The target is a cyanobacterial phytochrome chromophore attachment site domain-containing protein.

Target sequence: MSDSGLEKLLQRLTNSLTEDLLVQSVTDNIRNQLKVDRVVLYYFYRHWEGRVTFESLSAKKYSIWGSTGPDDCFNGEYAALYQNGRVSAIANIETAPIADCHRDFLREMEVKANLVVPVLPTSGLWGLLVAHHCQNSVDWSKSQITMMQAGANTLARSEIIAGS

Starting binder: SEEEKEEKLEELSKQIDKYEADLKKTSKIMKKQNQKLQDKGGSMEELMELFEKQEKSLNKIRRAHGKVINKLIKEILNL

Co-folded model of the target and the binder:
């Protein structure tokens, strides 16, 4: 049980993910309360370049696992808005005043309604918590937006996201 | 010595076992808490309290075990 033994034990420790339990609980609770099809966590591995790293789904067919984002038609100016607490609430992608390229991006994911809040630990914009409903439009209420923000704040305090 | 290193690796394995057991127990508790809140249609305030409670519970477990585990890792690396 030399350096190989230590490496195996460290691998076990890495696989015991406290943060996955919290992410699972928060995303599942939010999806159930909002009654939507998808709640996902986008992690930014680089400024305004991210990937879906976790999802809670009403059905397996709604999976967008591994999808990259944000939408290519957005630029770094949107990152500054989310860094400052922007919430994006789109009740109906077909009628909302959004760019055509953004609408097409959402259509590809079967999105009908979209709610996006930032995940903001002290280190800055870590990523986005995103709710999608795929079956019909949703008039996002203030309480639903607050619920998403509360979930994002809980995740932002977690060790894996806060960094310590 | 090689005997000291082997003894500390066995101790580290036992501490990781304890950590994993606590995580499994906590996961079951959290699933019951989630189901209870879902069944009663909990308020926003109740949901926020649940998130905070679960976050604090998991952090407490991670920090308590992390301190012991990190100390053992450092001791092994110094052998």
């Amino acid at each position: 049980m030399s350096d190989s033994g230590l490496e195996k034990l460290l691998q076990r420790l890495t696989n015991s993910l406290t943060e996955d339990l919290l992410v699972q609980s928060v995303t599942d609770n939010i999806r159930n309360q909002l009654k939507v099809d998808r709640v996902v966590l986008y992690y930014f591995y680089r400024h305004w370049e991210g990937r879906v790293t976790f999802e809670s789904l009403s059905a397996k067919k709604y999976s967008i696992w591994g999808s990259t984002g944000p939408d290519d038609c957005f630029n770094g100016e949107y990152a500054a808005l989310y860094q400052n607490g922007r919430v994006s609430a789109i009740a109906n992608i077909e009628t909302a005043p959004i760019a055509d390229c953004h609408r097409d991006f959402l259509r590809e994911m079967e999105v009908k309604a979209n709610l996006v809040v930032p995940v903001l630990p002290t280190s800055g914009l870590w990523g986005l918590l995103v709710a999608h409903h795929c079956q019909n439009s949703v008039d996002w209420s203030k309480s639903q937006i607050t619920m998403m923000q509360a979930g994002a704040n809980t995740l932002a305090r977690s060790e894996i996201i806060a960094g310590s | 010595s090689e005997e000291e290193k082997e003894e500390k690796l066995e101790e580290l394995s036992k501490q990781i076992d304890k950590y994993e057991a606590d995580l499994k127990k906590t996961s079951k508790i959290m699933k019951k808490q989630n189901q209870k809140l879902q069944d009663k249609g909990g308020s926003m305030e109740e949901l926020m309290e649940l998130f905070e409670k679960q976050e604090k519970s998991l952090n407490k477990i991670r920090r308590a075990h992390g301190k012991v585990i990190n100390k053992l890792i450092k001791e092994i690396l110094n052998l």

All structures and binding effects here come from computation, not measurement.

## Trial 1: position 58

Would L58F be a step backward for this binder? Yes, predicted binding worsens. The binder's L58 rests against target T18, L21 and L22, and the phenylalanine variant has no reliable pose. A rigid ring may fit this spot less well than leucine.

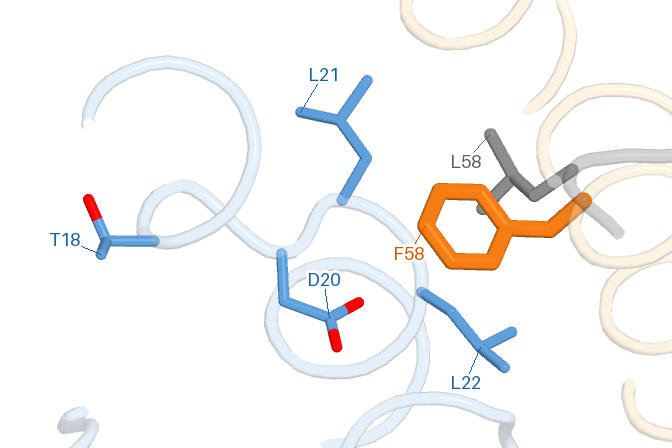
L58F beside target T18, L21 and L22, with the old side chain gray, the new one orange and target residues blue. The close-ups each come from a single predicted structure, whose polar contacts are dashed; the discussion ignores those that don't recur across predictions.

## Trial 2: position 34

Does N34R reduce binding to the target? Yes, the predicted loss is large. The binder's N34 hydrogen-bonds to target S25 and N29, while the variant cannot be placed with confidence. Arginine is probably too long to reproduce those close polar contacts.

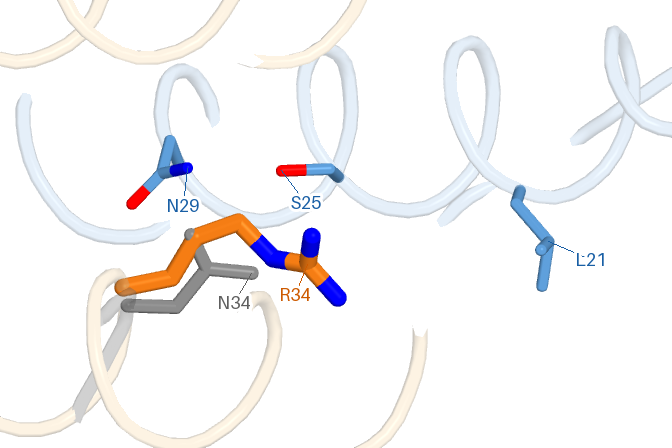
N34R, laid onto the earlier pose, near target L21, S25 and N29.

## Trial 3: positions 48 and 55

Is the variant with M48E and E55L better, worse or tied? Better, by prediction, and it becomes the current lead. Binder position 48 touches target A150 before and after. L55 gives up glutamate's salt bridge to target R157 but extends its packing from L22 to T154, R157 and S158, while the binder's E52 takes over the bridge. Adding nonpolar contact while keeping a charge pair plausibly helps, though neither substitution is tested alone.

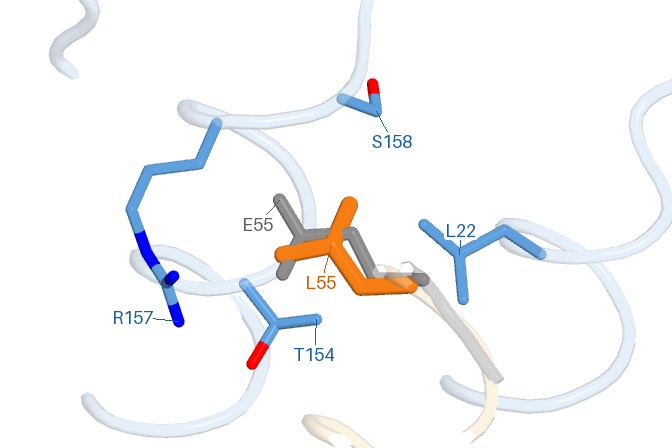
E55L among target L22, T154, R157 and S158.

## Trial 4: position 47

How would binding shift if the binder took on L47I? It would probably not shift, so L47 stays. Isoleucine keeps the contact with target M147 and trades N29 for Q33. Elsewhere, the binder's F51 gains target A150 and its M30 loses L21, changes that seem to balance out.

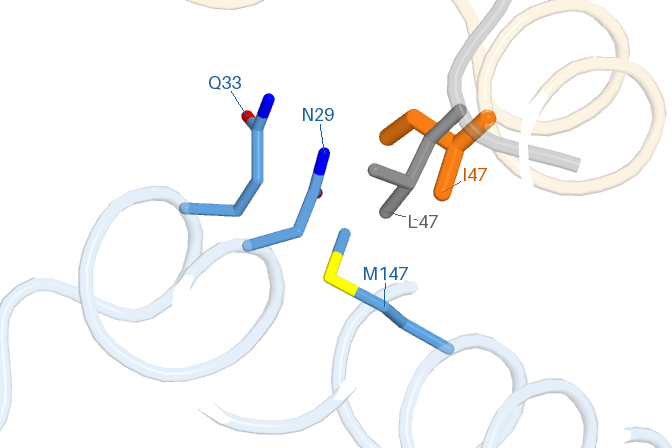
L47I near target N29, Q33 and M147.

## Trial 5: positions 51 and 52

What do F51N and E52R do to the strength of the complex? They weaken it sharply in the model. In the current lead, F51 nestles among target V26, N29, I30, G151 and T154, and E52 pairs with R157. No dependable pose remains. Losing the ring and putting a positive charge near R157 could each be costly.

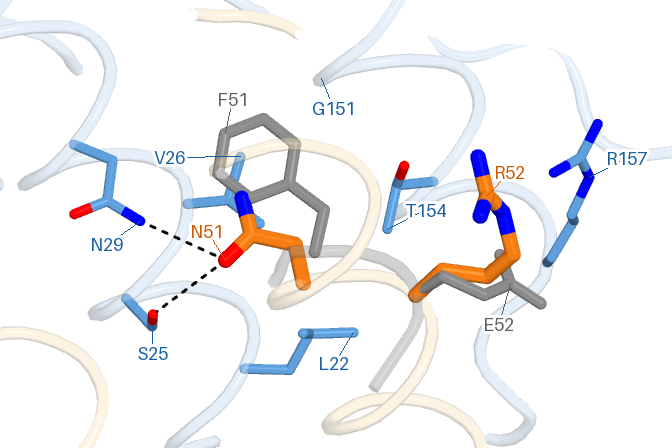
F51N and E52R with target L22, V26, N29, G151, T154 and R157.

## Trial 6: positions 27 and 51

Would S27A with F51E set the binder back? Yes, predicted binding falls steeply, leaving the pose uncertain. The binder's S27 normally touches target L21, and glutamate at 51 would bring a charge into a largely nonpolar pocket. Both polar replacements of F51 accompany large losses, suggesting that the ring matters, although each comes with a second substitution.

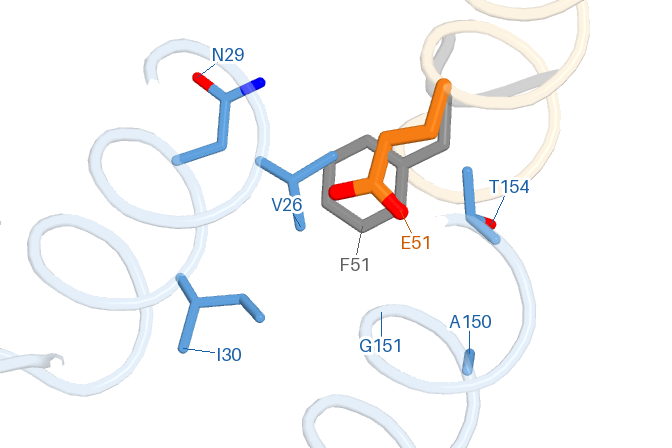
F51E among target V26, N29, I30, A150, G151 and T154.

## Trial 7: position 16

Does I16Q reduce binding? No, predicted binding holds, and the current lead keeps I16. Glutamine still lies against target L9 and R12, losing L13 but hydrogen-bonding to the backbone of L9. Farther off, the binder's N59 gains hydrogen bonds to the backbone of target R157 and E159, with no net benefit.

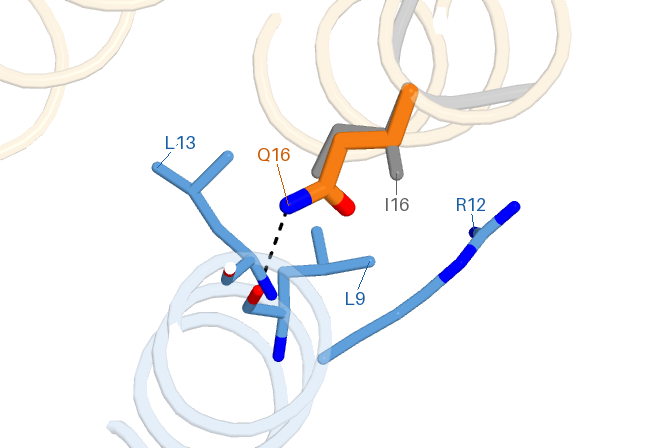
I16Q beside target L9, R12 and L13.

## Trial 8: positions 55 and 62

Do L55K and R62D make the design better, worse or no different? Worse, the model says. Of leucine's partners on the target, K55 keeps only L22, and it sits near the positive R157. Binder position 62 leaves target L17 and E159 to hydrogen-bond with T18, bringing aspartate close to the negative E19. Lost packing and repulsion at either site could explain the decline.

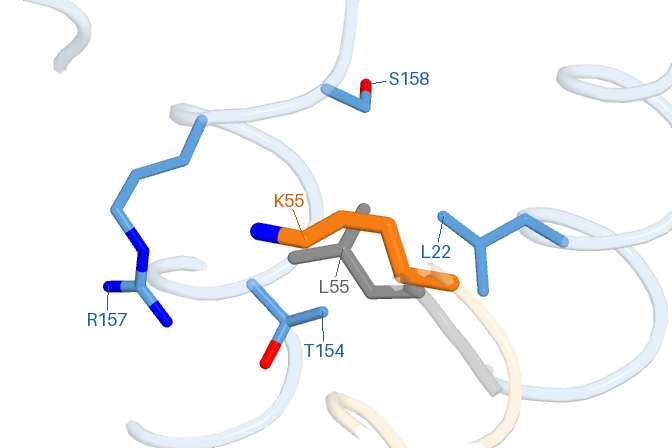
L55K with target L22, T154, R157 and S158.

## Trial 9: positions 49 and 62

How would binding respond to E49A and R62H? It would probably strengthen, and this variant becomes the current lead. Binder position 49 has no lasting target contact in either form. H62 settles against target I160, where arginine touched L17 and E159, so a compact ring may suit this spot. N59's backbone hydrogen bonds appear again, but they also accompanied the tie in trial 7. Neither substitution can take sole credit.

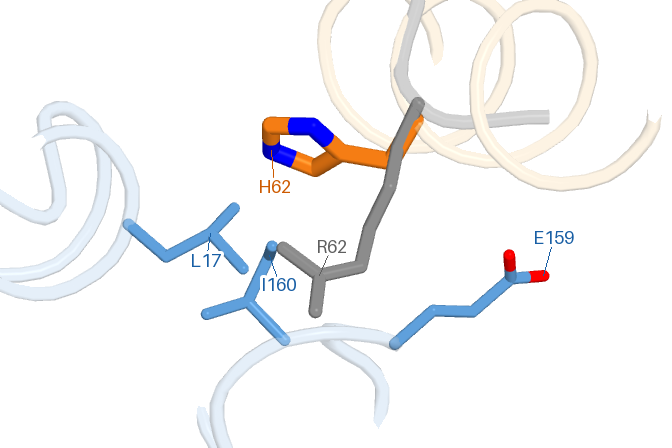
R62H near target L17, E159 and I160.

## Trial 10: positions 23 and 44

What do L23F and M44Y do to the complex? They are predicted to weaken it. The binder's F23 keeps target L21 and adds L17, while Y44 keeps M147 and exchanges T146 for Q33 and S143. The contacts do not explain the loss; touching more of the target is no guarantee of a better fit.

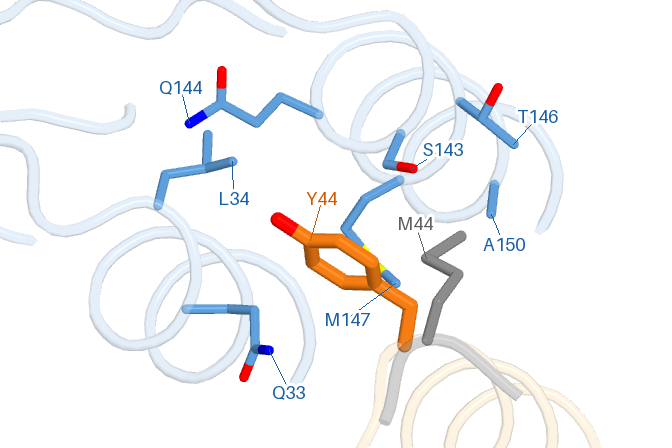
M44Y near target Q33, S143, T146 and M147.

## Trial 11: positions 52 and 55

Would E52L with L55I be a step backward? Yes, a long one in the prediction, with no trustworthy pose. E52L removes the salt bridge to target R157. Isoleucine branches closer to the backbone than leucine and may fit poorly against target L22, T154, R157 and S158. Either could be responsible.

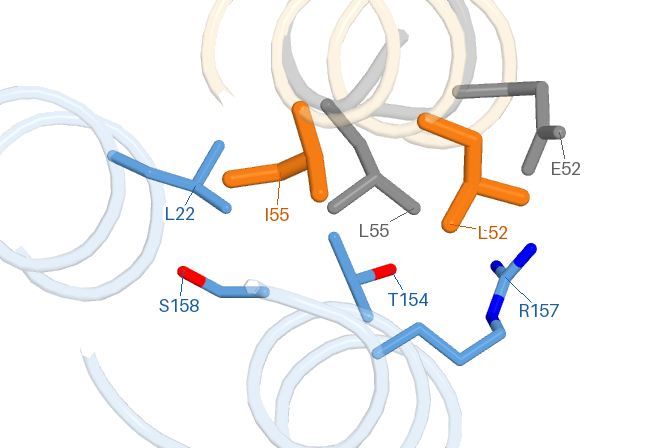
E52L and L55I, laid onto the earlier pose, near target L22, T154, R157 and S158.

## Trial 12: positions 17 and 62

Do D17K and H62D reduce binding? Yes, computed binding drops greatly, and the binder's placement becomes unclear. D17K turns a salt bridge with target R12 into likely repulsion. H62D replaces the ring against target I160 with an acid near E159. Both variants carrying D62 lose ground, but neither isolates it.

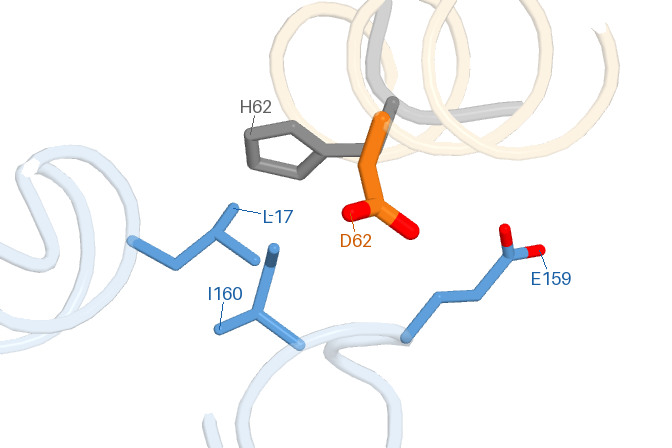
H62D, laid onto the earlier pose, near target L17, E159 and I160.

## Trial 13: positions 2 and 20

Where does the variant with E2Y and E20I land: better, worse or tied? Far worse, by prediction, and without a credible pose. The binder's E2 makes no steady target contact, whereas E20 pairs with target R12 and hydrogen-bonds to S16. Isoleucine can do neither, making E20I the likelier cause.

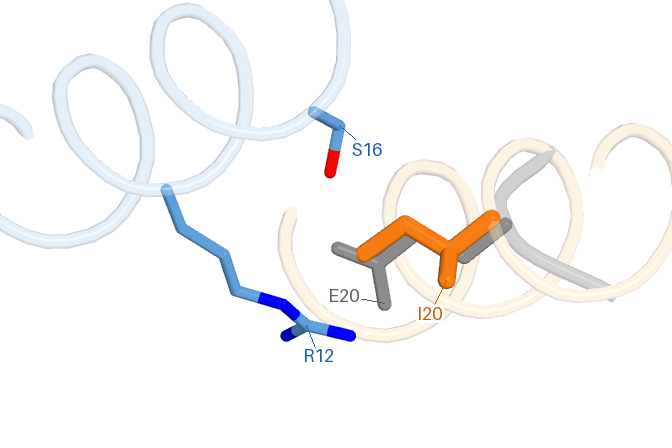
E20I, laid onto the earlier pose, beside target R12 and S16.

## Trial 14: positions 13 and 34

How would binding shift with S13G and N34Y? It would likely weaken greatly, and no clear pose emerges. Glycine removes the side chain touching target L9 and may loosen the binder's first helix. Tyrosine, like arginine earlier, may be too bulky to replace N34 against target S25 and N29.

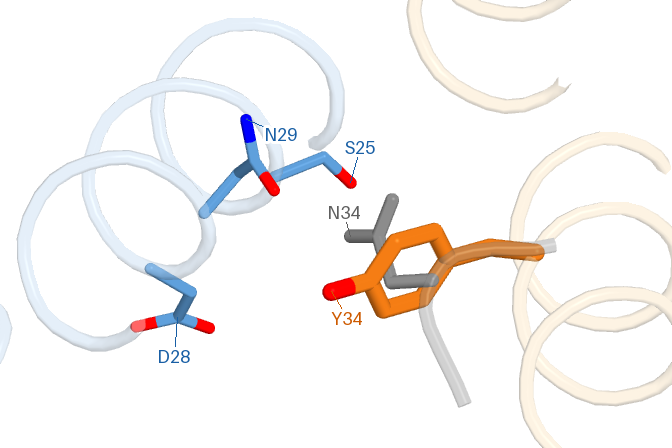
N34Y near target S25, D28 and N29.

## Trial 15: position 15

What does Q15E do to the strength of the complex? It strengthens it in the model and is carried forward. Neither side chain at this binder position makes steady contact with the target, so the contacts leave the gain unexplained.

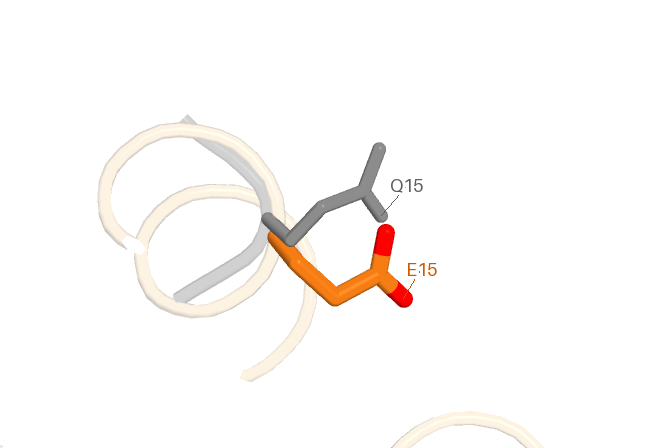
Q15E, with no target residue close enough to be drawn.

## What the target favors

The best design combines Q15E, M48E, E49A, E55L and R62H. It is predicted to bind far better than the start, with a confidently modelled interface.

Final binder: SEEEKEEKLEELSKEIDKYEADLKKTSKIMKKQNQKLQDKGGSMEELEALFEKQLKSLNKIHRAHGKVINKLIKEILNL

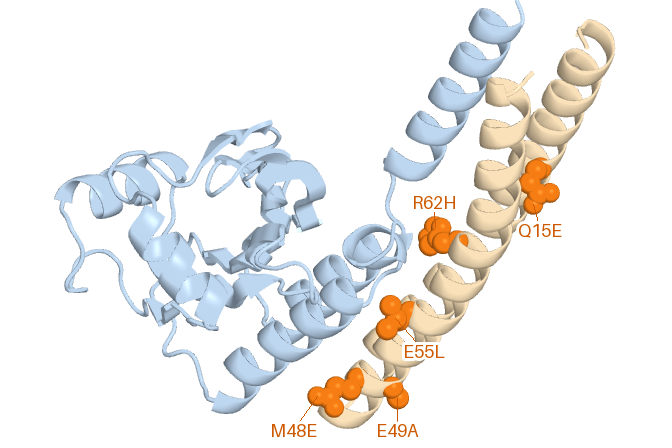
The final complex, with the target pale blue, the binder pale orange and the changed side chains as orange spheres.

On the binder's second helix, the predictions favor an aromatic F51 in the pocket around target V26, I30 and T154, leucines at 55 and 58 against target L22, and an acidic E52 facing R157. Histidine at 62 appears to suit target I160.

On the first helix, they favor acidic D17 and E20 opposite target R12, and a small, polar N34 for target S25 and N29. Binder positions 16 and 47 tolerate glutamine and isoleucine, respectively.

The predictions argue against bulky residues at binder positions 34 and 58. Paired substitutions also suggest avoiding polar side chains at 51, aspartate at 62, and positive charges facing target R12 or R157.